# Side-chain recognition between a minibinder and a DUF2243 protein

A long, mostly nonpolar protein surface poses a problem of fit. A partner must follow its aromatic and aliphatic side chains closely enough to displace water, while accommodating the polar groups scattered among them. The target here, a bacterial DUF2243 domain-containing protein, presented such a surface across its helices and adjoining loops.

Target sequence: MSSTTRVAIDRHFPRSSGILFGLGLGGFFDGIVFHQLLQWHHMFSAWYPIDSIDNLAFNTFWDGVFHSATYLFLLAGLFIFWRSARRPHFRWSTKELIGTALTGFGLFNLVEGLVNHQLLGIHHVNETADRSAWLYWDIGFLAWGAVMLAVGWTMIRRRV

Starting minibinder, 93 residues: GLEEKDRKDDELIADVIEKLLKIVIDVIENPDEDTDGPIEQILDILIDVLFDDDPDLNKAKVVRVLLVIMALFIVLLVGSNRKQFRKVKEKQQ

Predicted structure:
């Protein structure tokens, strides 16, 4: 089989780039909405509550580390995407873009929710609510992630 | 043909990067100003990218939209952090 034939057939949308976009956008949504706009939590806010300049500075630094990691996901996704998009016979697919992005966003929620909220306990989704409600918000965050993952995966499990 | 199309894509991406960098640098260099103006400028760039005359969704548009979102996040984060520090400082006084 010639390499030219395989190259022409295999130039589908790069799913890894879309998943990286979704991971990065999930982190950005968490950072913009929960950390900055709503002020529901920060990176270590369950351990170091935002009640002093020192604690705010500590959480702001680690929020920055977290945001930097999400930028690296988007940059990596952009690099992979642009390299694939410039090759001949590139096959654009909006469905694959949206589906992989939803998959990545859902994975972000599931990993973030299981590791940082449940395993490590460094912050929770809505620390402004009564402590008895924290688990319900954390479960909601996981459920939201699971729905996005299911929808995104369903969109991409068949290449049509 | 394709080389000319790729060159146009590169120019569109470089133009957006330049505009966004100027806004982000301006925000960093002016810590006493609010970020409402820079946010509006970035949203204007987003609208220009979304309503570009180019046919259908293209690869350059995806890159430009994601770059705009990344710049918007930086400006929102900086603005929010400045407000939070002022608020906590006032409560401690």
């Amino acid at each position: 089989m010639s390499s030219t034939t395989r190259v022409a057939i295999d130039r589908h949308f790069p799913r890894s780039s879309g998943i990286l976009f979704g991971l990065g956008l999930g982190g950005f949504f968490d950072g913009i909405v929960f950390h900055q706009l709503l002020q529901w939590h920060h990176m270590f806010s369950a351990w170091y509550p935002i009640d002093s300049i020192d604690n705010l500075a500590f959480n702001t630094f680690w929020d920055g580390v977290f945001h930097s990691a999400t930028y690296l996901f988007l940059l990596a996704g952009l690099f992979i995407f642009w390299r694939s998009a410039r090759r001949p016979h590139f096959r654009w697919s909006t469905k694959e873009l949206i589906g992989t992005a939803l998959t990545g966003f859902g994975l972000f929620n599931l990993v973030e929710g299981l590791v940082n909220h449940q395993l490590l306990g460094i912050h929770h989704v809505n620390e402004t609510a009564d402590r008895s409600a924290w688990l319900y918000w954390d479960i909601g965050f996981l459920a939201w992630g699971a729905v996005m993952l299911a929808v995104g995966w369903t969109m991409i499990r068949r290449r049509v | 043909g394709l080389e000319e199309k790729d060159r146009k894509d590169d120019e569109l991406i470089a133009d957006v990067i330049e505009k966004l960098l100027k806004i982000v640098i301006d925000v960093i260099e002016n810590p006493d100003e609010d970020t409402d103006g820079p946010i509006e400028q970035i949203l204007d760039i987003l609208i220009d990218v979304l309503f570009d005359d180019d046919p259908d969704l293209n690869k350059a548009k995806v890159v430009r939209v994601l770059l705009v979102i990344m710049a918007l996040f930086i400006v929102l984060l900086v603005g929010s952090n400045r407000k939070q520090f002022r608020k906590v400082k006032e409560k401690q006084q």

The binder laid its third helix along the site, from target F81 and W92 at one end, past F28 and Y71, to I53 and L56 at the other. Its first helix met target W82 and R86. All structures and binding effects described here were computed, and experiments might show otherwise. Each mutant was made from, and compared with, the best design so far, called the template.

Mutant 1. V62I and F85L altered opposite ends of the third helix, where V62 rested against target F81 and W92, and F85 against L56, A57 and T60. The mutant was predicted to lose affinity and was set aside. I62 kept the same partners, whereas L85 reached only L56. Loss of the ring's broad surface was the likelier cause, although the substitutions were not separated.

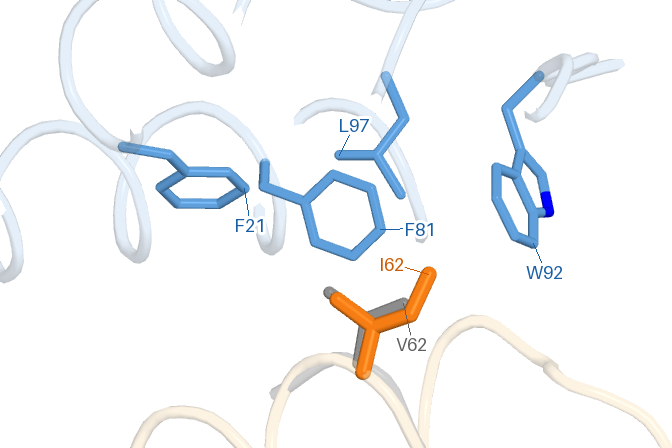
V62I beside target F21, F81, W92 and L97, with the old side chain gray, the new one orange and target residues blue. These views use one predicted model apiece and draw its polar contacts as dashes; only those that persist from model to model count as bonds in the text.

Mutant 2. V88H replaced a valine late in the third helix that touched target S52, I53 and L56. The modelled outcome for engagement was essentially no change, and the template stood. Histidine gave up S52 but still lay against I53 and L56, suggesting room for a larger, more polar group.

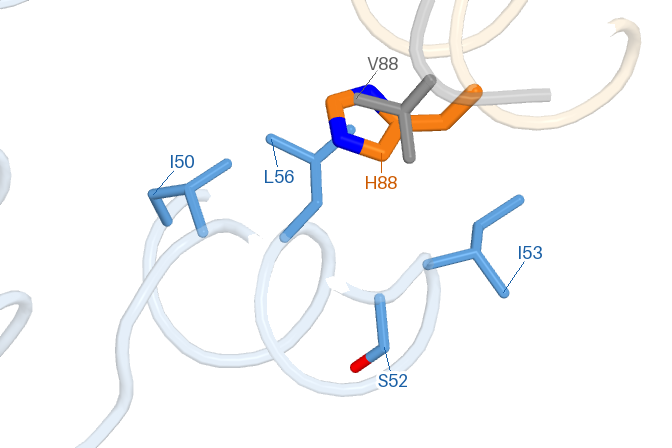
V88H beside target I50, S52, I53 and L56.

Mutant 3. I13L exchanged one isomer for another where the first helix leaned on target W82. The mutant was predicted to associate about as readily as the template, which was retained. Leucine also met W82, whose flat indole apparently accepted either branching pattern.

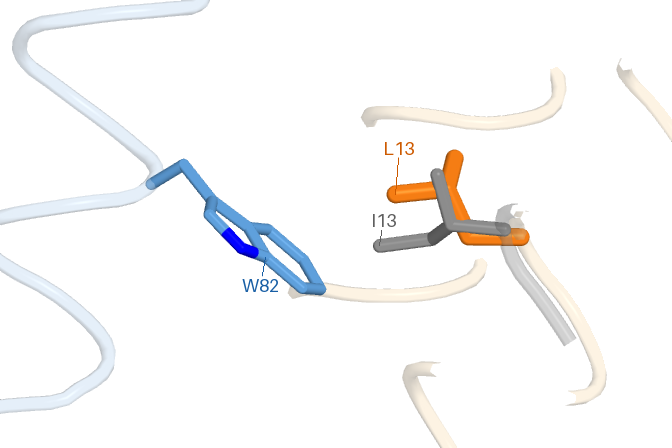
I13L beside target W82.

Mutant 4. L66V and L77M replaced third-helix leucines, the former in contact with target F21 and L78, the latter with Q36 and H67. Given both, the binder was expected to bind much as before, and neither was kept. V66 added L74 to its partners, while M77 only grazed Q36 and H67. The effects may have been small, or may have cancelled.

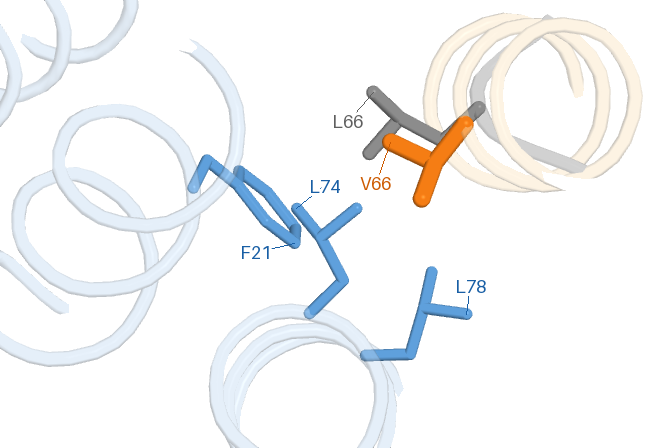
L66V among target F21, L74 and L78.

Mutant 5. K59P changed the start of the third helix, where lysine lay along target F81, W82 and A85 and hydrogen-bonded to the A85 backbone. This mutant was predicted to gain affinity and became the template. Proline surrendered the hydrogen bond and W82 but nestled among F81, A85, F90 and W92, while binder A60 took up contact with W82. Its compact ring probably suited this aromatic cluster, and its restricted backbone is generally well accommodated in a helix's first turn.

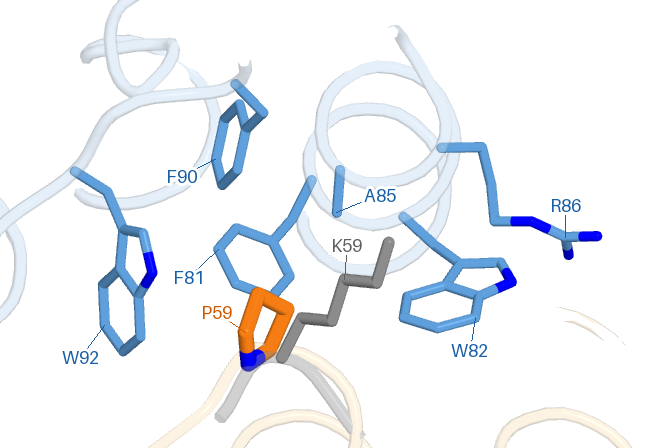
K59P among target F81, W82, A85, F90 and W92.

Mutant 6. F73V removed a mid-helix ring that touched target F28, I32, H67 and Y71, and V88M lengthened the side chain facing S52, I53 and L56. The computed outcome for engagement was an improvement, and both entered the template. V73 kept all but H67, binder L77 gained I32, and M88 extended to the target's loop residues I50 and D51. Methionine's reach or a roomier fit around valine could have helped, but neither was tested alone.

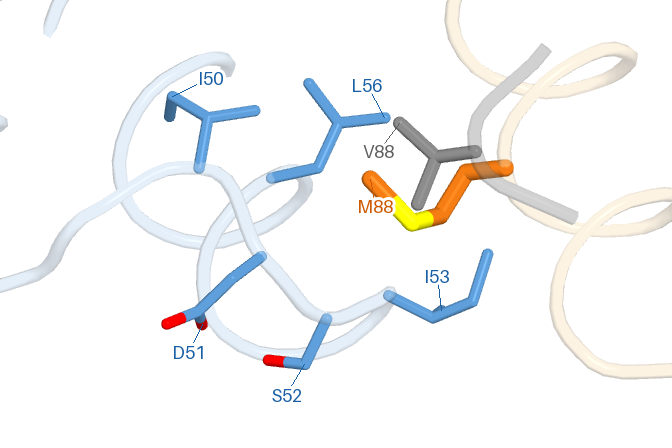
V88M beside target I50, D51, S52, I53 and L56.

Mutant 7. V73E put a carboxylate where valine touched target F28, I32 and Y71. In the model, the mutant associated about as readily as the template, and it was not adopted. Glutamate stayed against F28 and I32 and hydrogen-bonded to target H67 and T70. These bonds may have offset the cost of shielding a charge from water, along with contacts lost by binder M70, L77 and N81.

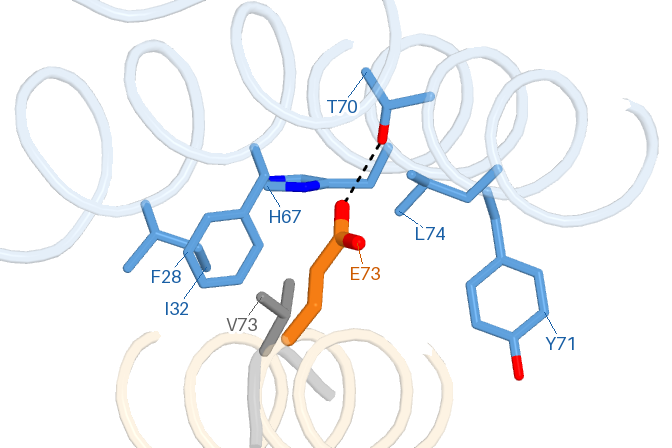
V73E among target F28, I32, H67, T70 and Y71.

Mutant 8. P59R placed a long cationic chain where proline met target F81, A85, F90 and W92. So altered, the binder was expected to bind worse, and proline stayed. Arginine behaved like the original lysine, touching F81, W82 and A85 and bonding to the A85 backbone, while binder L57 lost target W92. The hydrogen bond seemed a poor exchange for proline's fit against F90 and W92.

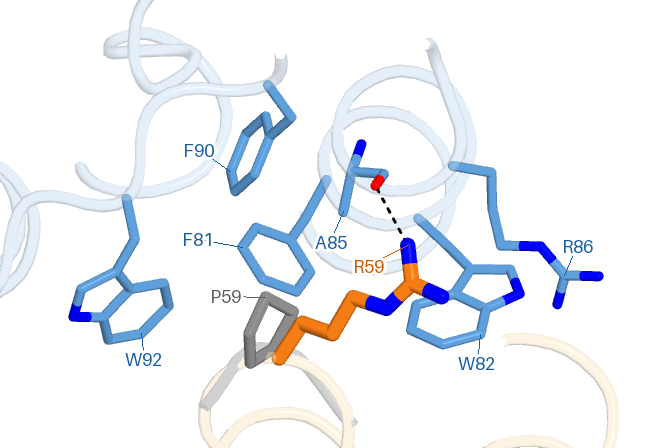
P59R among target F81, W82, A85, F90 and W92.

Mutant 9. F85R replaced the binder ring that covered target L56, A57 and T60. The mutant was predicted to lose affinity and was dropped. Arginine merely brushed T60, and binder M88 lost target D51. This single substitution supported the inference that the patch needed a broad nonpolar face, which a flexible, charged chain could not supply.

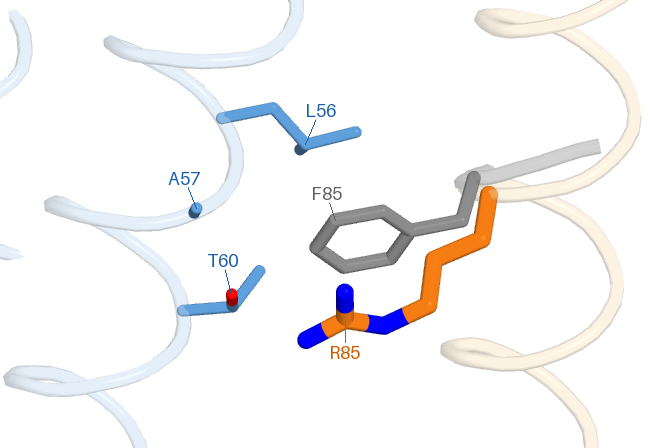
F85R beside target L56, A57 and T60.

Mutant 10. N81T replaced a third-helix asparagine hydrogen-bonded to target Q36, and M88F the methionine spanning I50 through I53 and L56. The predicted outcome was no appreciable change in engagement, leaving the template in place. T81 lost the bond and scarcely reached Q36 and T60, while F88 kept all of methionine's partners. Target I53 gained binder F85 as a neighbor and lost Q92. The hydrogen bond appeared dispensable, at least in this pairing.

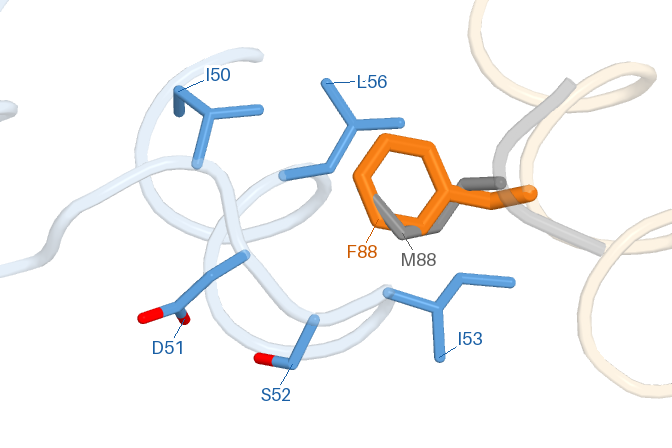
M88F beside target I50, D51, S52, I53 and L56.

Mutant 11. P59Q and V73L altered the proline against target F81, A85, F90 and W92 and the valine against F28, I32 and Y71. The mutant was predicted to associate far less readily than the template and was discarded. Q59 lost F90 and W92, and L73 lost Y71. Despite some new contacts elsewhere, binder I69 and M70 left target F28, and binder I74 lost its backbone hydrogen bond with Y71. Removing proline probably hurt, as in mutant 8, and disturbed central packing may have compounded the damage.

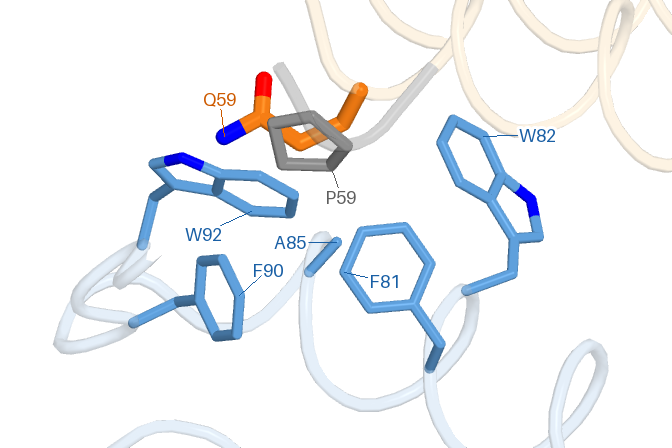
P59Q among target F81, W82, A85, F90 and W92.

Mutant 12. D6L replaced a first-helix aspartate salt-bridged to target R86, and I74F a third-helix residue that met Y71 through both packing and a backbone hydrogen bond. With these substitutions the binder was expected to bind better, and it became the template. L6 lay against R86 without the salt bridge, and F74 kept only the hydrogen bond. Those local changes did not explain the gain. New contacts of binder L2 with target P88, and binder L66 with target L74, hinted at a subtle reseating.

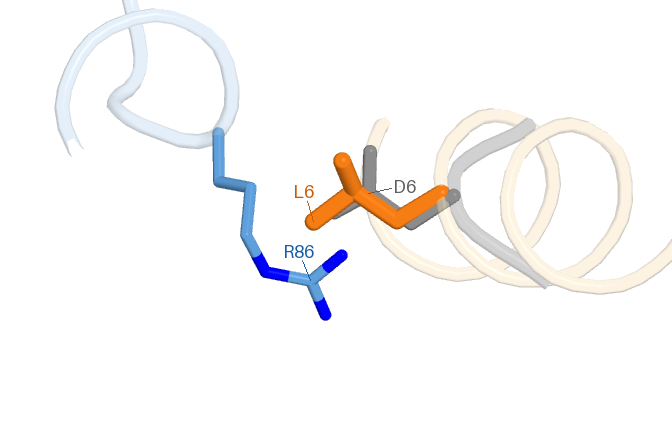
D6L beside target R86.

Mutant 13. V63L enlarged a third-helix valine set among target L78, F81 and W82, while M88N put a short amide where methionine spanned I50 through I53 and L56. The mutant was predicted to suffer a large loss of affinity and was not kept. No reliable bound arrangement emerged, so its contacts could not be read. Crowding at 63 and lost nonpolar surface at 88 were both plausible causes.

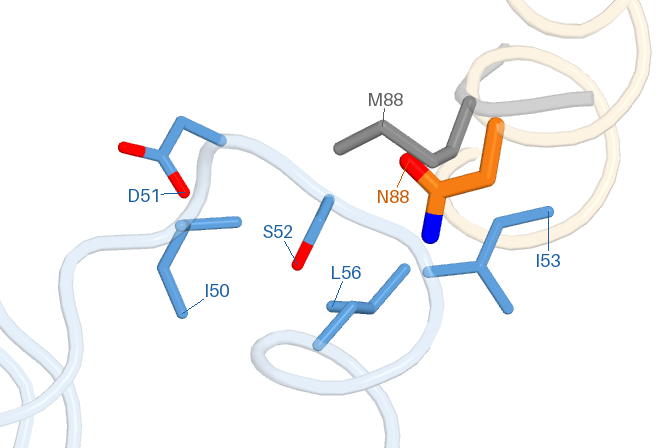
M88N, laid onto the template's pose, beside target I50, D51, S52, I53 and L56.

Mutant 14. D10L removed the first-helix carboxylate still paired with target R86, and N58S shortened a loop residue that only skimmed W92. The computed outcome for engagement was a loss, and the template stood. S58 remained marginal, while L10 and binder L6 both settled against target W82. The added packing apparently failed to repay the lost salt bridge, though a contribution from N58S could not be excluded.

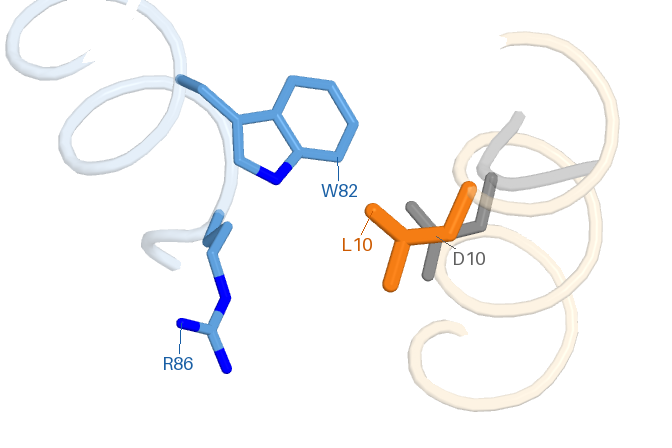
D10L beside target W82 and R86.

Mutant 15. I13W enlarged a first-helix residue touching target W82, and F85I replaced the ring over L56, A57 and T60. The mutant was modelled as associating less readily than the template and was set aside. W13 still met W82, but I85 hardly reached even L56, echoing the earlier substitutions there. Tryptophan's bulk may also have interfered, since binder D9, P59 and V62 lost target W82, A85 and F81, respectively.

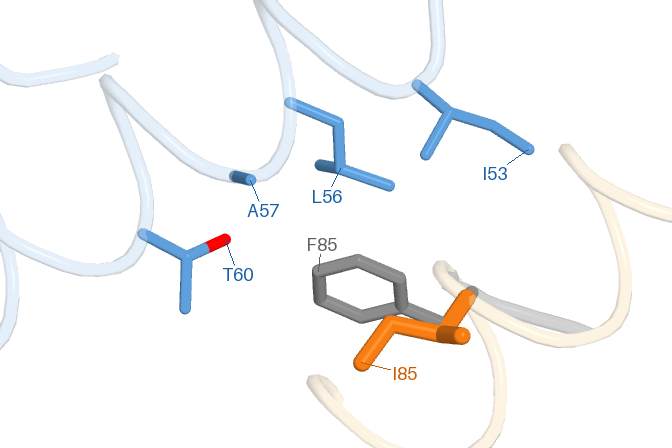
F85I beside target I53, L56, A57 and T60.

Mutant 16. V73D introduced an acid where valine now touched target F28 and I32, and M88L a branched chain where methionine spanned I50 through I53 and L56. Given this pair, the binder was expected to bind about the same, and the template was retained. D73 kept its neighbors, added Y71 and hydrogen-bonded to H67 and Y71, while binder M70 lost its own bond with Y71. L88 relinquished I50 and D51. Either gains and losses balanced, or those loop contacts mattered little.

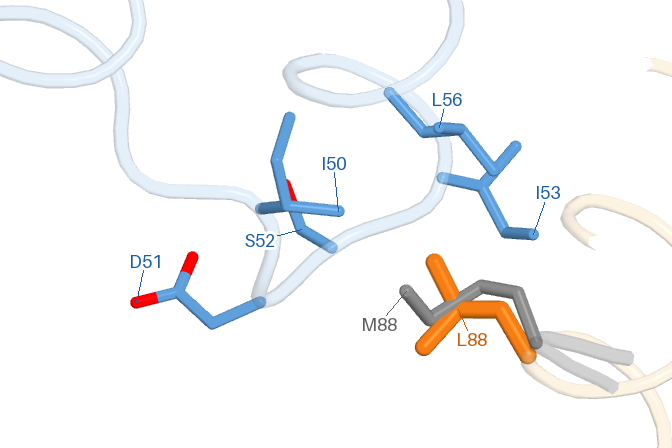
M88L beside target I50, D51, S52, I53 and L56.

The best design overall was mutant 12, which carried D6L, K59P, F73V, I74F and V88M and was predicted to bind far better than the starting design.

Final sequence: GLEEKLRKDDELIADVIEKLLKIVIDVIENPDEDTDGPIEQILDILIDVLFDDDPDLNPAKVVRVLLVIMALVFVLLVGSNRKQFRKMKEKQQ

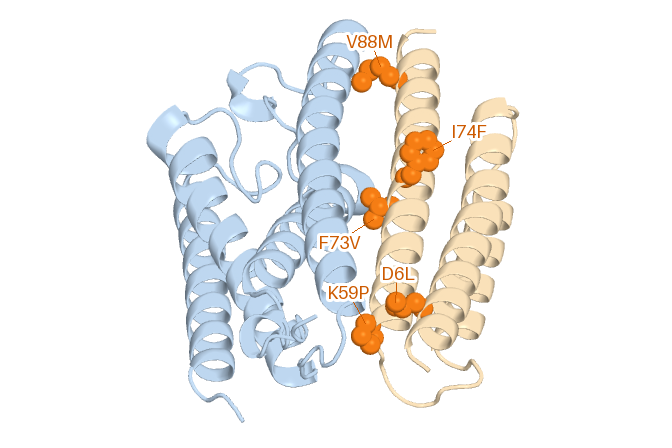
The final complex, with the target pale blue, the binder pale orange and side chains that differ from the start as orange spheres.

The predictions favored a largely nonpolar third helix anchored near both ends. The clearest preferences were for proline at binder position 59, against target F81, F90 and W92, and phenylalanine at 85, over target L56, A57 and T60. Between them, binder V62, V63, L66, I69, M70 and L77 supplied packing, and S80, N81 and Q84 offered hydrogen bonds around target Q36. On the first helix, an aliphatic residue at 13 suited target W82, and an acid at 10 facing R86 appeared worth keeping.

Leucine at 6 with phenylalanine at 74, and valine at 73 with methionine at 88, were favored as pairs. Position 73 also tolerated acids able to bond to target H67, and position 88 accepted several sizeable side chains. The predictions argued against long polar residues at 59 and against aliphatic or charged replacements at 85. On the evidence of double mutants alone, they also counselled caution with leucine at 10, 63 or 73, tryptophan at 13 and asparagine at 88.